# Tuning a nanobody against a snake DUF4939 protein

The target is a DUF4939 domain-containing protein from Colubroidea: MDQLRADNAQLSQQVALLTAQVAQMQAACPHHKCPVAVPDKFDGSLAQFPAFFGQCHLYMSLWPVDFPTDQDKVGFLISLLSGSAARWATPLLTQPNQVLDNYGEFCCQFRAMFEDPV

The starting binder is a nanobody: AVQLQASGGGFVQPGGSLRLSCAASGFRIGHYNMGWFRQAPGKEREFVSAILFLGDSTYYADSVKGRFTISRDNSKNTVYLQMNSLRAEDTATYYCARLRNSVNLGDITDSDVGVWGQGTQVTVSS

This is the structural model for those sequences.
């Protein structure tokens, strides 16, 4: 019991320190002029999918003002696609649909393609 | 507020070059399809060029292919249109536009525009 309470207090302290460091980094790096931490492009590798998807969500959490809408989130992920992932996304850009306006639906289709291969 | 401000228009002789800029505010251009349209006096607004957010794929009206180049700089939140080998028929007001997420690449029209910018005048005359 006492070790778990000590561990929770230590984790809470670490979260507070990391939160302050993130705020300081954001203040020191002007918005849109600091290209640091942009995730690497995703080429459709199934092995790389969890890292890519997680890195995108981390990046969006660092710059929430850039992602006010589902379109901004979808647009960001699609802008990072290459190779077979870009080929998969091409029909979404060239046909009428609502997928690109709904981040949840886009993620559902993206995961279905690259997280759980057919 | 979402705004698009086009600039860089002017007076130029045939065969000359101009570079238009479209500064965006209130959104990130890298998350959207962006384009240029133009309207000559007494004519309907027509599609000129688009750049898609997937892979920065670029598309051009047939009348400008090989002469115009669309590009963007996400760090400056700005779209560009480099116009070379200008002709008198290129005289128009040029508009930057934020497009719909999905567009018919064979038929991009003003109905595909979600947000219009203010225009900048380009005049090509000897």
């Amino acid at each position: 019991m006492d070790q778990l309470r000590a561990d929770n207090a230590q984790l809470s302290q670490q979260v507070a320190l990391l939160t302050a460091q993130v705020a300081q980094m954001q203040a020191a790096c002007p918005h849109h002029k600091c290209p640091v931490a942009v995730p690497d492009k995703f080429d459709g590798s199934l092995a790389q999918f969890p890292a890519f998807f997680g890195q995108c969500h981390l990046y969006m959490s660092l710059w929430p003002v850039d992602f006010p809408t589902d379109q901004d989130k979808v647009g960001f992920l699609i802008s990072l696609l290459s190779g077979s992932a870009a080929r998969w996304a091409t029909p979404l850009l060239t046909q009428p649909n609502q997928v690109l306006d709904n981040y949840g639906e886009f993620c559902c289709q993206f995961r279905a393609m690259f997280e759980d291969p057919v | 507020a979402v705004q698009l401000q086009a600039s860089g228009g002017g007076f130029v002789q045939p065969g000359g070059s101009l570079r238009l800029s479209c500064a965006a505010s209130g959104f990130r251009i890298g998350h959207y399809n962006m384009g240029w349209f133009r309207q000559a006096p007494g004519k309907e607004r027509e599609f000129v060029s688009a750049i898609l957010f997937l892979g920065d794929s670029t598309y051009y009206a047939d009348s400008v292919k090989g002469r115009f180049t669309i590009s963007r700089d996400n760090s400056k939140n700005t779209v560009y249109l480099q116009m070379n080998s200008l002709r008198a028929e290129d005289t128009a007001t040029y508009y930057c536009a934020r497009l719909r997420n999905s567009v018919n690449l064979g038929d991009i029209t003003d109905s595909d525009v979600g947000v219009w910018g203010q225009g900048t005048q380009v005049t090509v005359s000897s």

The site is mostly helical. It offers acidic side chains at Asp66 and Asp72, nonpolar surface around Phe67, Gly75, Phe76, Ile78, Ala86 and Leu93, and a loop that includes Gln95.

The nanobody meets it with its three binding loops: CDR1 at the acidic residues, CDR2 around target Ile78, and CDR3 along the stretch near target Leu93. Residues are numbered sequentially along each chain, not by an antibody scheme.

All structures and all effects on binding described here are computed, not measured. Each step mutates the best design so far, called the reference, and is compared with it.

## Step 1: His31Leu

What happens when leucine replaces this CDR1 histidine?

Prediction: His31Leu is predicted to diminish binding sharply. In the reference, binder His31 rests against target Phe67, Asp72, Gly75 and Phe76, and hydrogen-bonds to the side chain and backbone of Asp72. The variant has no reliable bound structure. Leucine could suit the phenylalanines, but its side chain cannot hydrogen-bond, a likely reason for the loss.

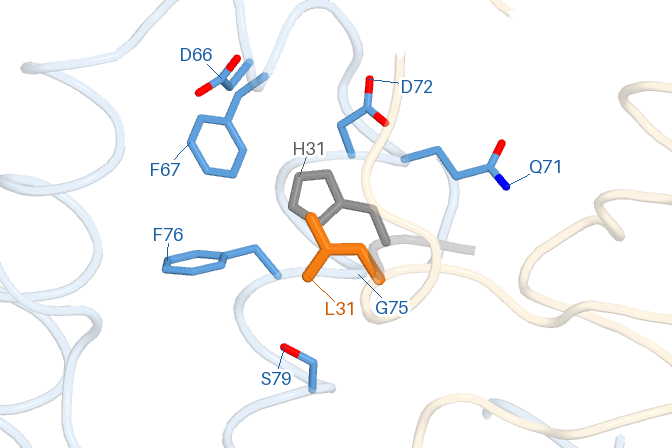
His31Leu near target Phe67, Asp72 and Phe76, with the old side chain in gray, the new one in orange and target residues in blue. Each close-up shows one of several predicted models, with close polar atoms joined by dashes; the description keeps to bonds found in a majority of the models.

## Step 2: Gly30Ser

Does a small polar side chain next door make a difference?

Prediction: Gly30Ser is expected to leave binding about the same. Glycine and serine both only graze target Gly75 and Ser79, which suggests a tolerant edge position. Binder Arg28 stops packing against target His32, with no evident net cost. The starting design remains the reference.

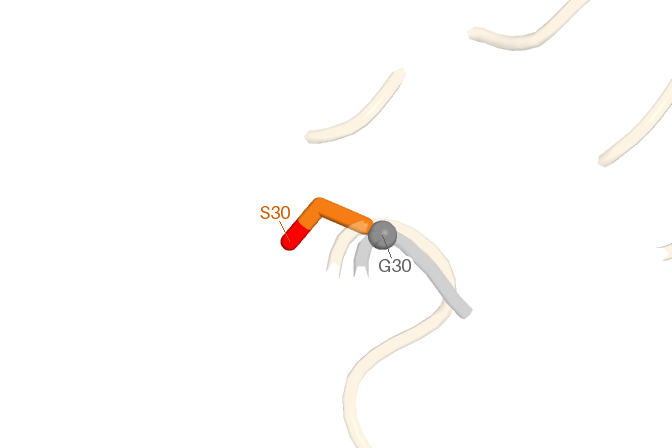
Gly30Ser, with no target residue near enough to be drawn.

## Step 3: Ser102Ile

How does isoleucine fare in place of this CDR3 serine?

Prediction: Ser102Ile is predicted to diminish binding greatly. Binder Ser102 touches target Leu93 and hydrogen-bonds to the backbone of Gln95. The variant cannot be placed with confidence, but a larger, branched side chain without a hydroxyl plausibly fits poorly so close to the target's backbone.

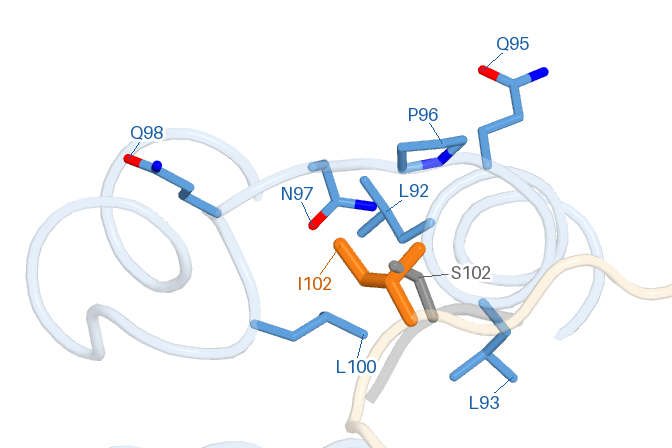
Ser102Ile overlaid on the reference pose, near target Leu93, Gln95 and Pro96.

## Step 4: Leu54Ile

What comes of swapping a CDR2 leucine for its isomer?

Prediction: The swap is predicted to diminish binding. Binder Leu54 nestles among target Ile78, Ala86 and Leu93, while the contacts of isoleucine are uncertain. The two side chains match in size and are similarly nonpolar, so shape is the likely issue: isoleucine branches closer to the backbone.

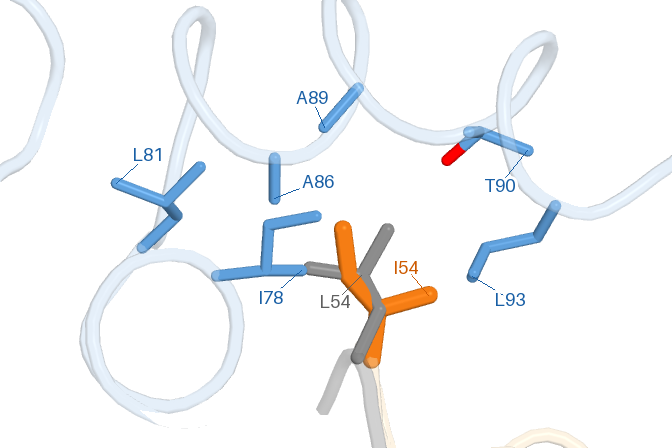
Leu54Ile among target Ile78, Ala86 and Leu93.

## Step 5: His31Leu + Phe53Pro

What if leucine at 31 is paired with proline at 53?

Prediction: Together they are predicted to diminish binding. The pair removes the histidine's hydrogen bonding to target Asp72 and the ring that lies against target Gly75, Ile78 and Leu93. No dependable complex emerges, and the contacts do not explain why the drop is milder than with His31Leu alone.

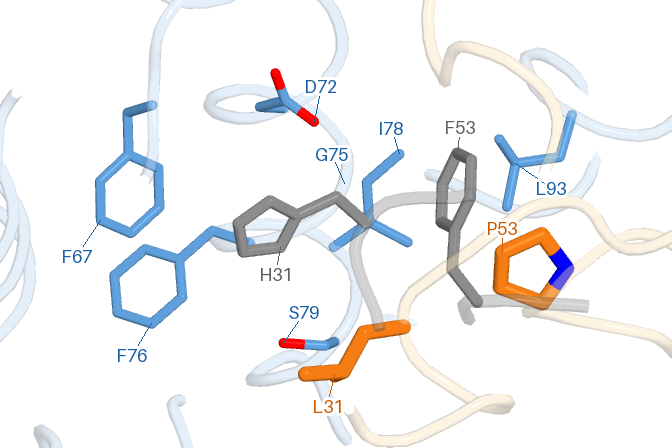
His31Leu + Phe53Pro near target Asp72, Gly75, Ile78 and Leu93.

## Step 6: Arg28Ala

What does shortening this CDR1 arginine do?

Prediction: Arg28Ala is predicted to diminish binding. Binder Arg28 hydrogen-bonds to target His32 and lies against both His32 and Asp66. How the variant sits is unclear, but alanine lacks the reach and positive charge that probably suit the acidic Asp66.

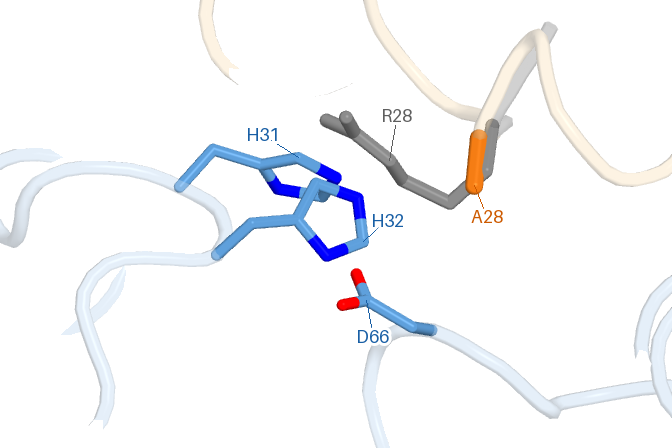
Arg28Ala beside target His32 and Asp66.

## Step 7: Leu105Pro

How does CDR3 respond to a proline?

Prediction: Leu105Pro is predicted to boost binding, and the variant becomes the reference. Binder Leu105 leans on target Thr94, whereas proline makes no lasting contact. Binder Arg28 also loses its hydrogen bond and packing with target His32.

These lost contacts do not explain the gain. Proline restricts the backbone, so it may hold the loop in a helpful shape.

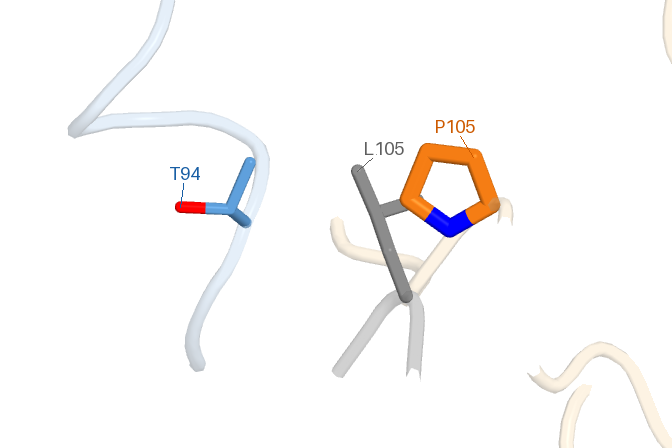
Leu105Pro beside target Thr94.

## Step 8: Phe53Gly + Asn101Asp

What follows from removing a ring in CDR2 and adding a charge in CDR3?

Prediction: This combination is predicted to diminish binding severely. In the reference, binder Phe53 covers target Gly75, Ile78 and Leu93, and binder Asn101 touches target Leu100. The variant has no trustworthy placement. Glycine gives up nonpolar packing, and aspartate would put a charge beside a leucine; either or both could be responsible.

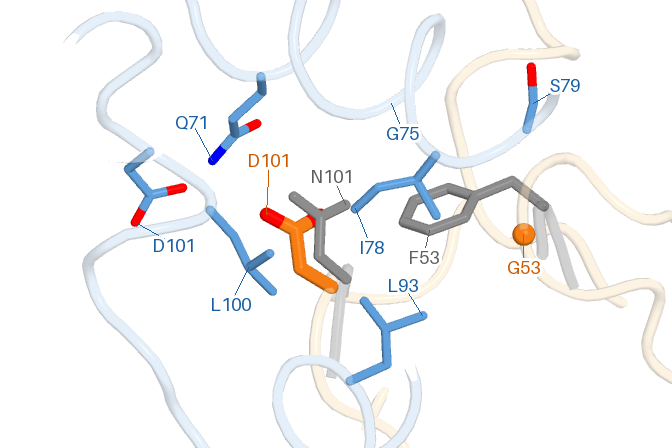
Phe53Gly + Asn101Asp overlaid on the reference pose, near target Gly75, Ile78, Leu93 and Leu100.

## Step 9: Phe53Met

How does methionine compare with the ring at 53?

Prediction: Phe53Met is predicted to boost binding, and it joins Pro105 in the reference. Methionine keeps the contacts with target Gly75 and Ile78 but drops the one with Leu93. A flexible nonpolar chain may settle against this helix more easily than a rigid ring.

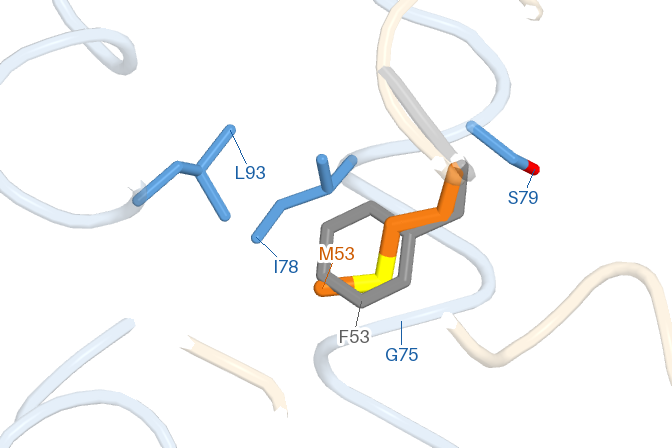
Phe53Met near target Gly75, Ile78 and Leu93.

## Step 10: His31Ile + Leu54Met

What is the effect of isoleucine at 31 alongside methionine at 54?

Prediction: The pair is predicted to diminish binding steeply. Binder His31 hydrogen-bonds to target Asp72 in the reference, and binder Leu54 fits against target Ile78, Ala86 and Leu93. The new contacts cannot be read reliably. Step 1 makes the lost histidine a suspect, but this step does not separate the mutations.

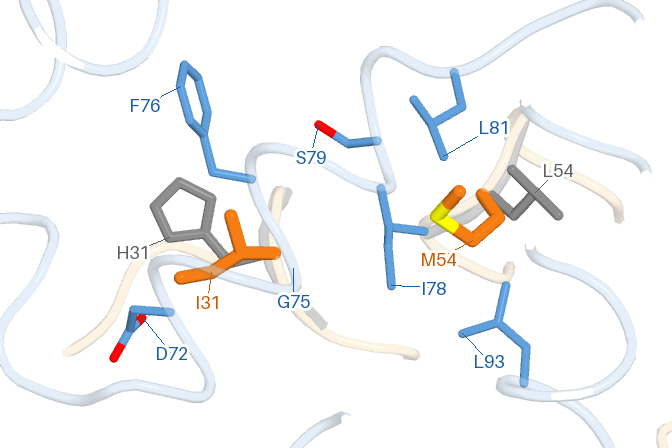
His31Ile + Leu54Met overlaid on the reference pose, near target Asp72, Phe76, Ile78 and Leu93.

## Step 11: His31Leu + Met53Phe

What if leucine goes in at 31 while phenylalanine returns to 53?

Prediction: These mutations are predicted to diminish binding greatly. The histidine's link to target Asp72 is removed, the methionine on target Gly75 and Ile78 is replaced, and no convincing bound arrangement remains. Steps 1 and 9 suggest that both changes are unfavorable, with His31Leu probably costing more.

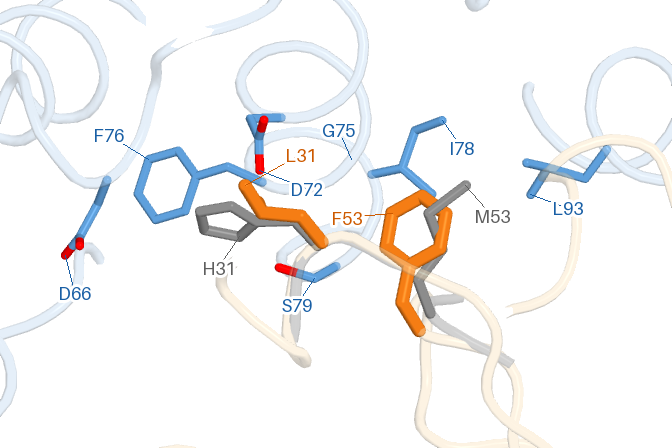
His31Leu + Met53Phe overlaid on the reference pose, near target Asp72, Gly75, Phe76 and Ile78.

## Step 12: Ser102Leu

Does leucine behave differently from isoleucine at 102?

Prediction: Ser102Leu, too, is predicted to diminish binding sharply. The reference serine sits against target Leu93, and the variant's position is unresolved. Since both branching patterns fare badly, the trouble is probably added bulk or lost polarity.

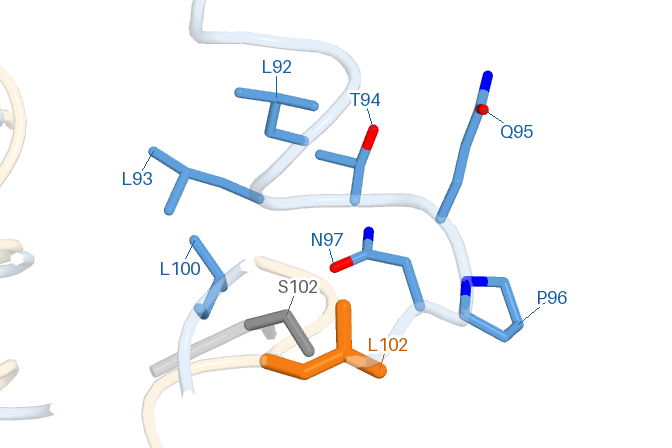
Ser102Leu near target Leu93, Gln95 and Pro96.

## Step 13: His31Ile

What does isoleucine at 31 do by itself?

Prediction: Alone, His31Ile is predicted to diminish binding by a wide margin. Histidine both packs against target Phe67 and Phe76 and hydrogen-bonds to Asp72. Isoleucine could offer only packing, and it yields no credible pose. This mutation is enough to produce a loss like that of step 10, leaving the effect of Leu54Met unknown.

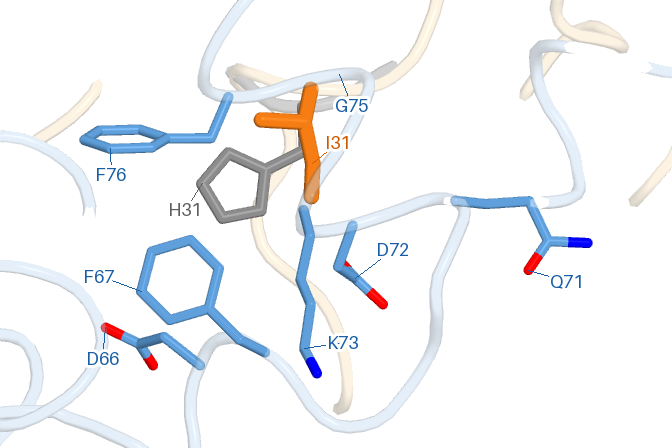
His31Ile overlaid on the reference pose, near target Phe67, Asp72 and Phe76.

## Step 14: Gly30Ser + Met53Leu

How do serine at 30 and leucine at 53 fare together?

Prediction: The pair is predicted to boost binding, and both mutations enter the reference. Serine, like glycine, only brushes target Gly75 and Ser79. Leucine keeps methionine's contact with target Gly75 but not with Ile78. Meanwhile, binder His31 loses its packing against target Gly75 and gains a hydrogen bond to the backbone of Asp66.

That new bond may contribute. The neutral result in step 2 points toward leucine as the cause, but neither mutation is tested alone in this background.

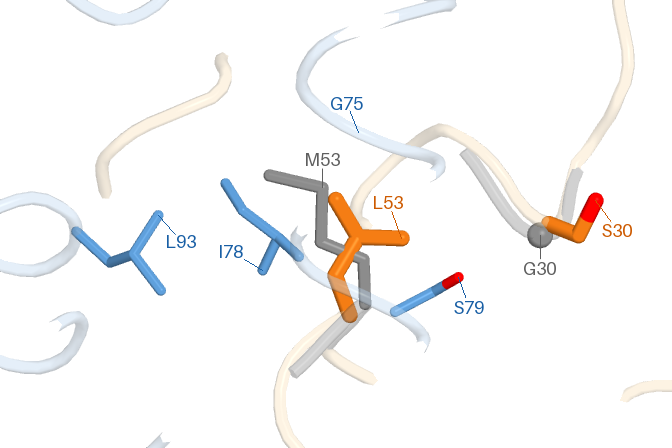
Gly30Ser + Met53Leu near target Gly75, Ile78 and Ser79.

## Step 15: Leu54Tyr

What happens with an aromatic side chain at 54?

Prediction: Leu54Tyr is predicted to diminish binding strongly, so leucine stays. Tyrosine still reaches target Ala86 and Leu93 but loses the contact with Ile78. Taken with Leu54Ile, this suggests that the patch is selective for leucine's shape.

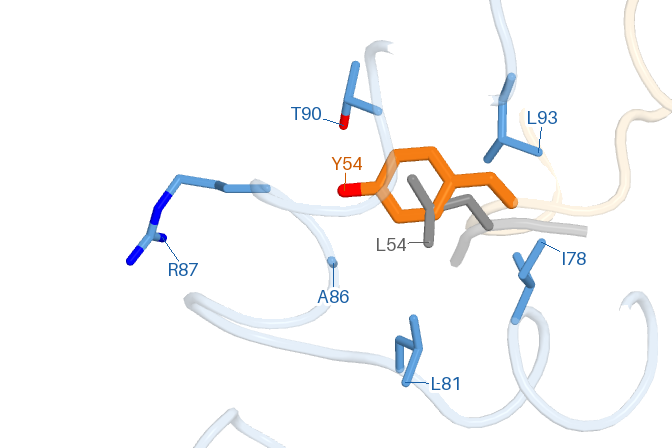
Leu54Tyr among target Ile78, Ala86 and Leu93.

## The resulting design: Gly30Ser + Phe53Leu + Leu105Pro

The best design of the series comes from step 14: AVQLQASGGGFVQPGGSLRLSCAASGFRISHYNMGWFRQAPGKEREFVSAILLLGDSTYYADSVKGRFTISRDNSKNTVYLQMNSLRAEDTATYYCARLRNSVNPGDITDSDVGVWGQGTQVTVSS

It is predicted to bind far better than the starting nanobody, and its interface is modelled with confidence.

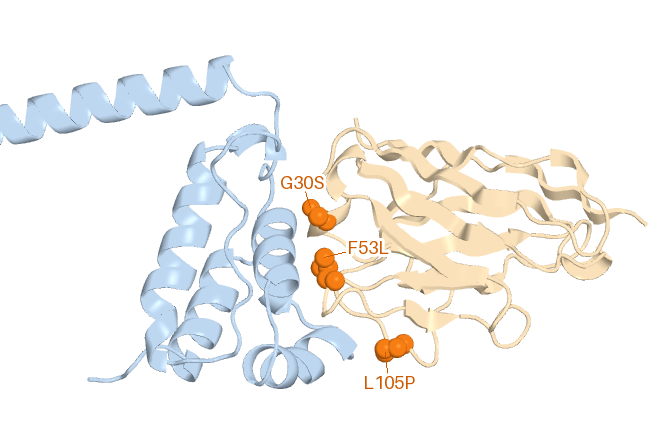
The whole final complex, with the target in pale blue, the binder in pale orange and side chains that differ from the start as orange spheres.

## What this target wants from a binder

In CDR1, the predictions favor side chains that combine packing with polar chemistry. Binder His31 lies against target Phe67 and Phe76 while hydrogen-bonding to Asp72 and the backbone of Asp66. Arginine is preferred over alanine at binder position 28, beside target Asp66. Binder Tyr32 also hydrogen-bonds to target Asp72, though no mutation tests it.

In CDR2, they favor medium-sized nonpolar side chains. Position 54 does best with leucine against target Ile78, Ala86 and Leu93. Position 53, over target Gly75, is more adaptable: methionine outranks phenylalanine, and leucine paired with Ser30 ranks higher still.

In CDR3, they favor a small polar serine at 102, next to the backbone of target Gln95, and proline at 105, despite its lack of steady contact. Binder Asn101 touches target Leu100, and binder Val103 hydrogen-bonds to target Leu93 backbone to backbone, but neither role is tested in isolation.

The predictions argue against leucine or isoleucine at binder positions 31 and 102, and against isoleucine or tyrosine at 54. Glycine and proline at 53 and aspartate at 101 appear only in unfavorable pairs, so the case against them is less certain. Although much of this site is nonpolar, the favored designs keep polar side chains where the target offers them hydrogen bonds.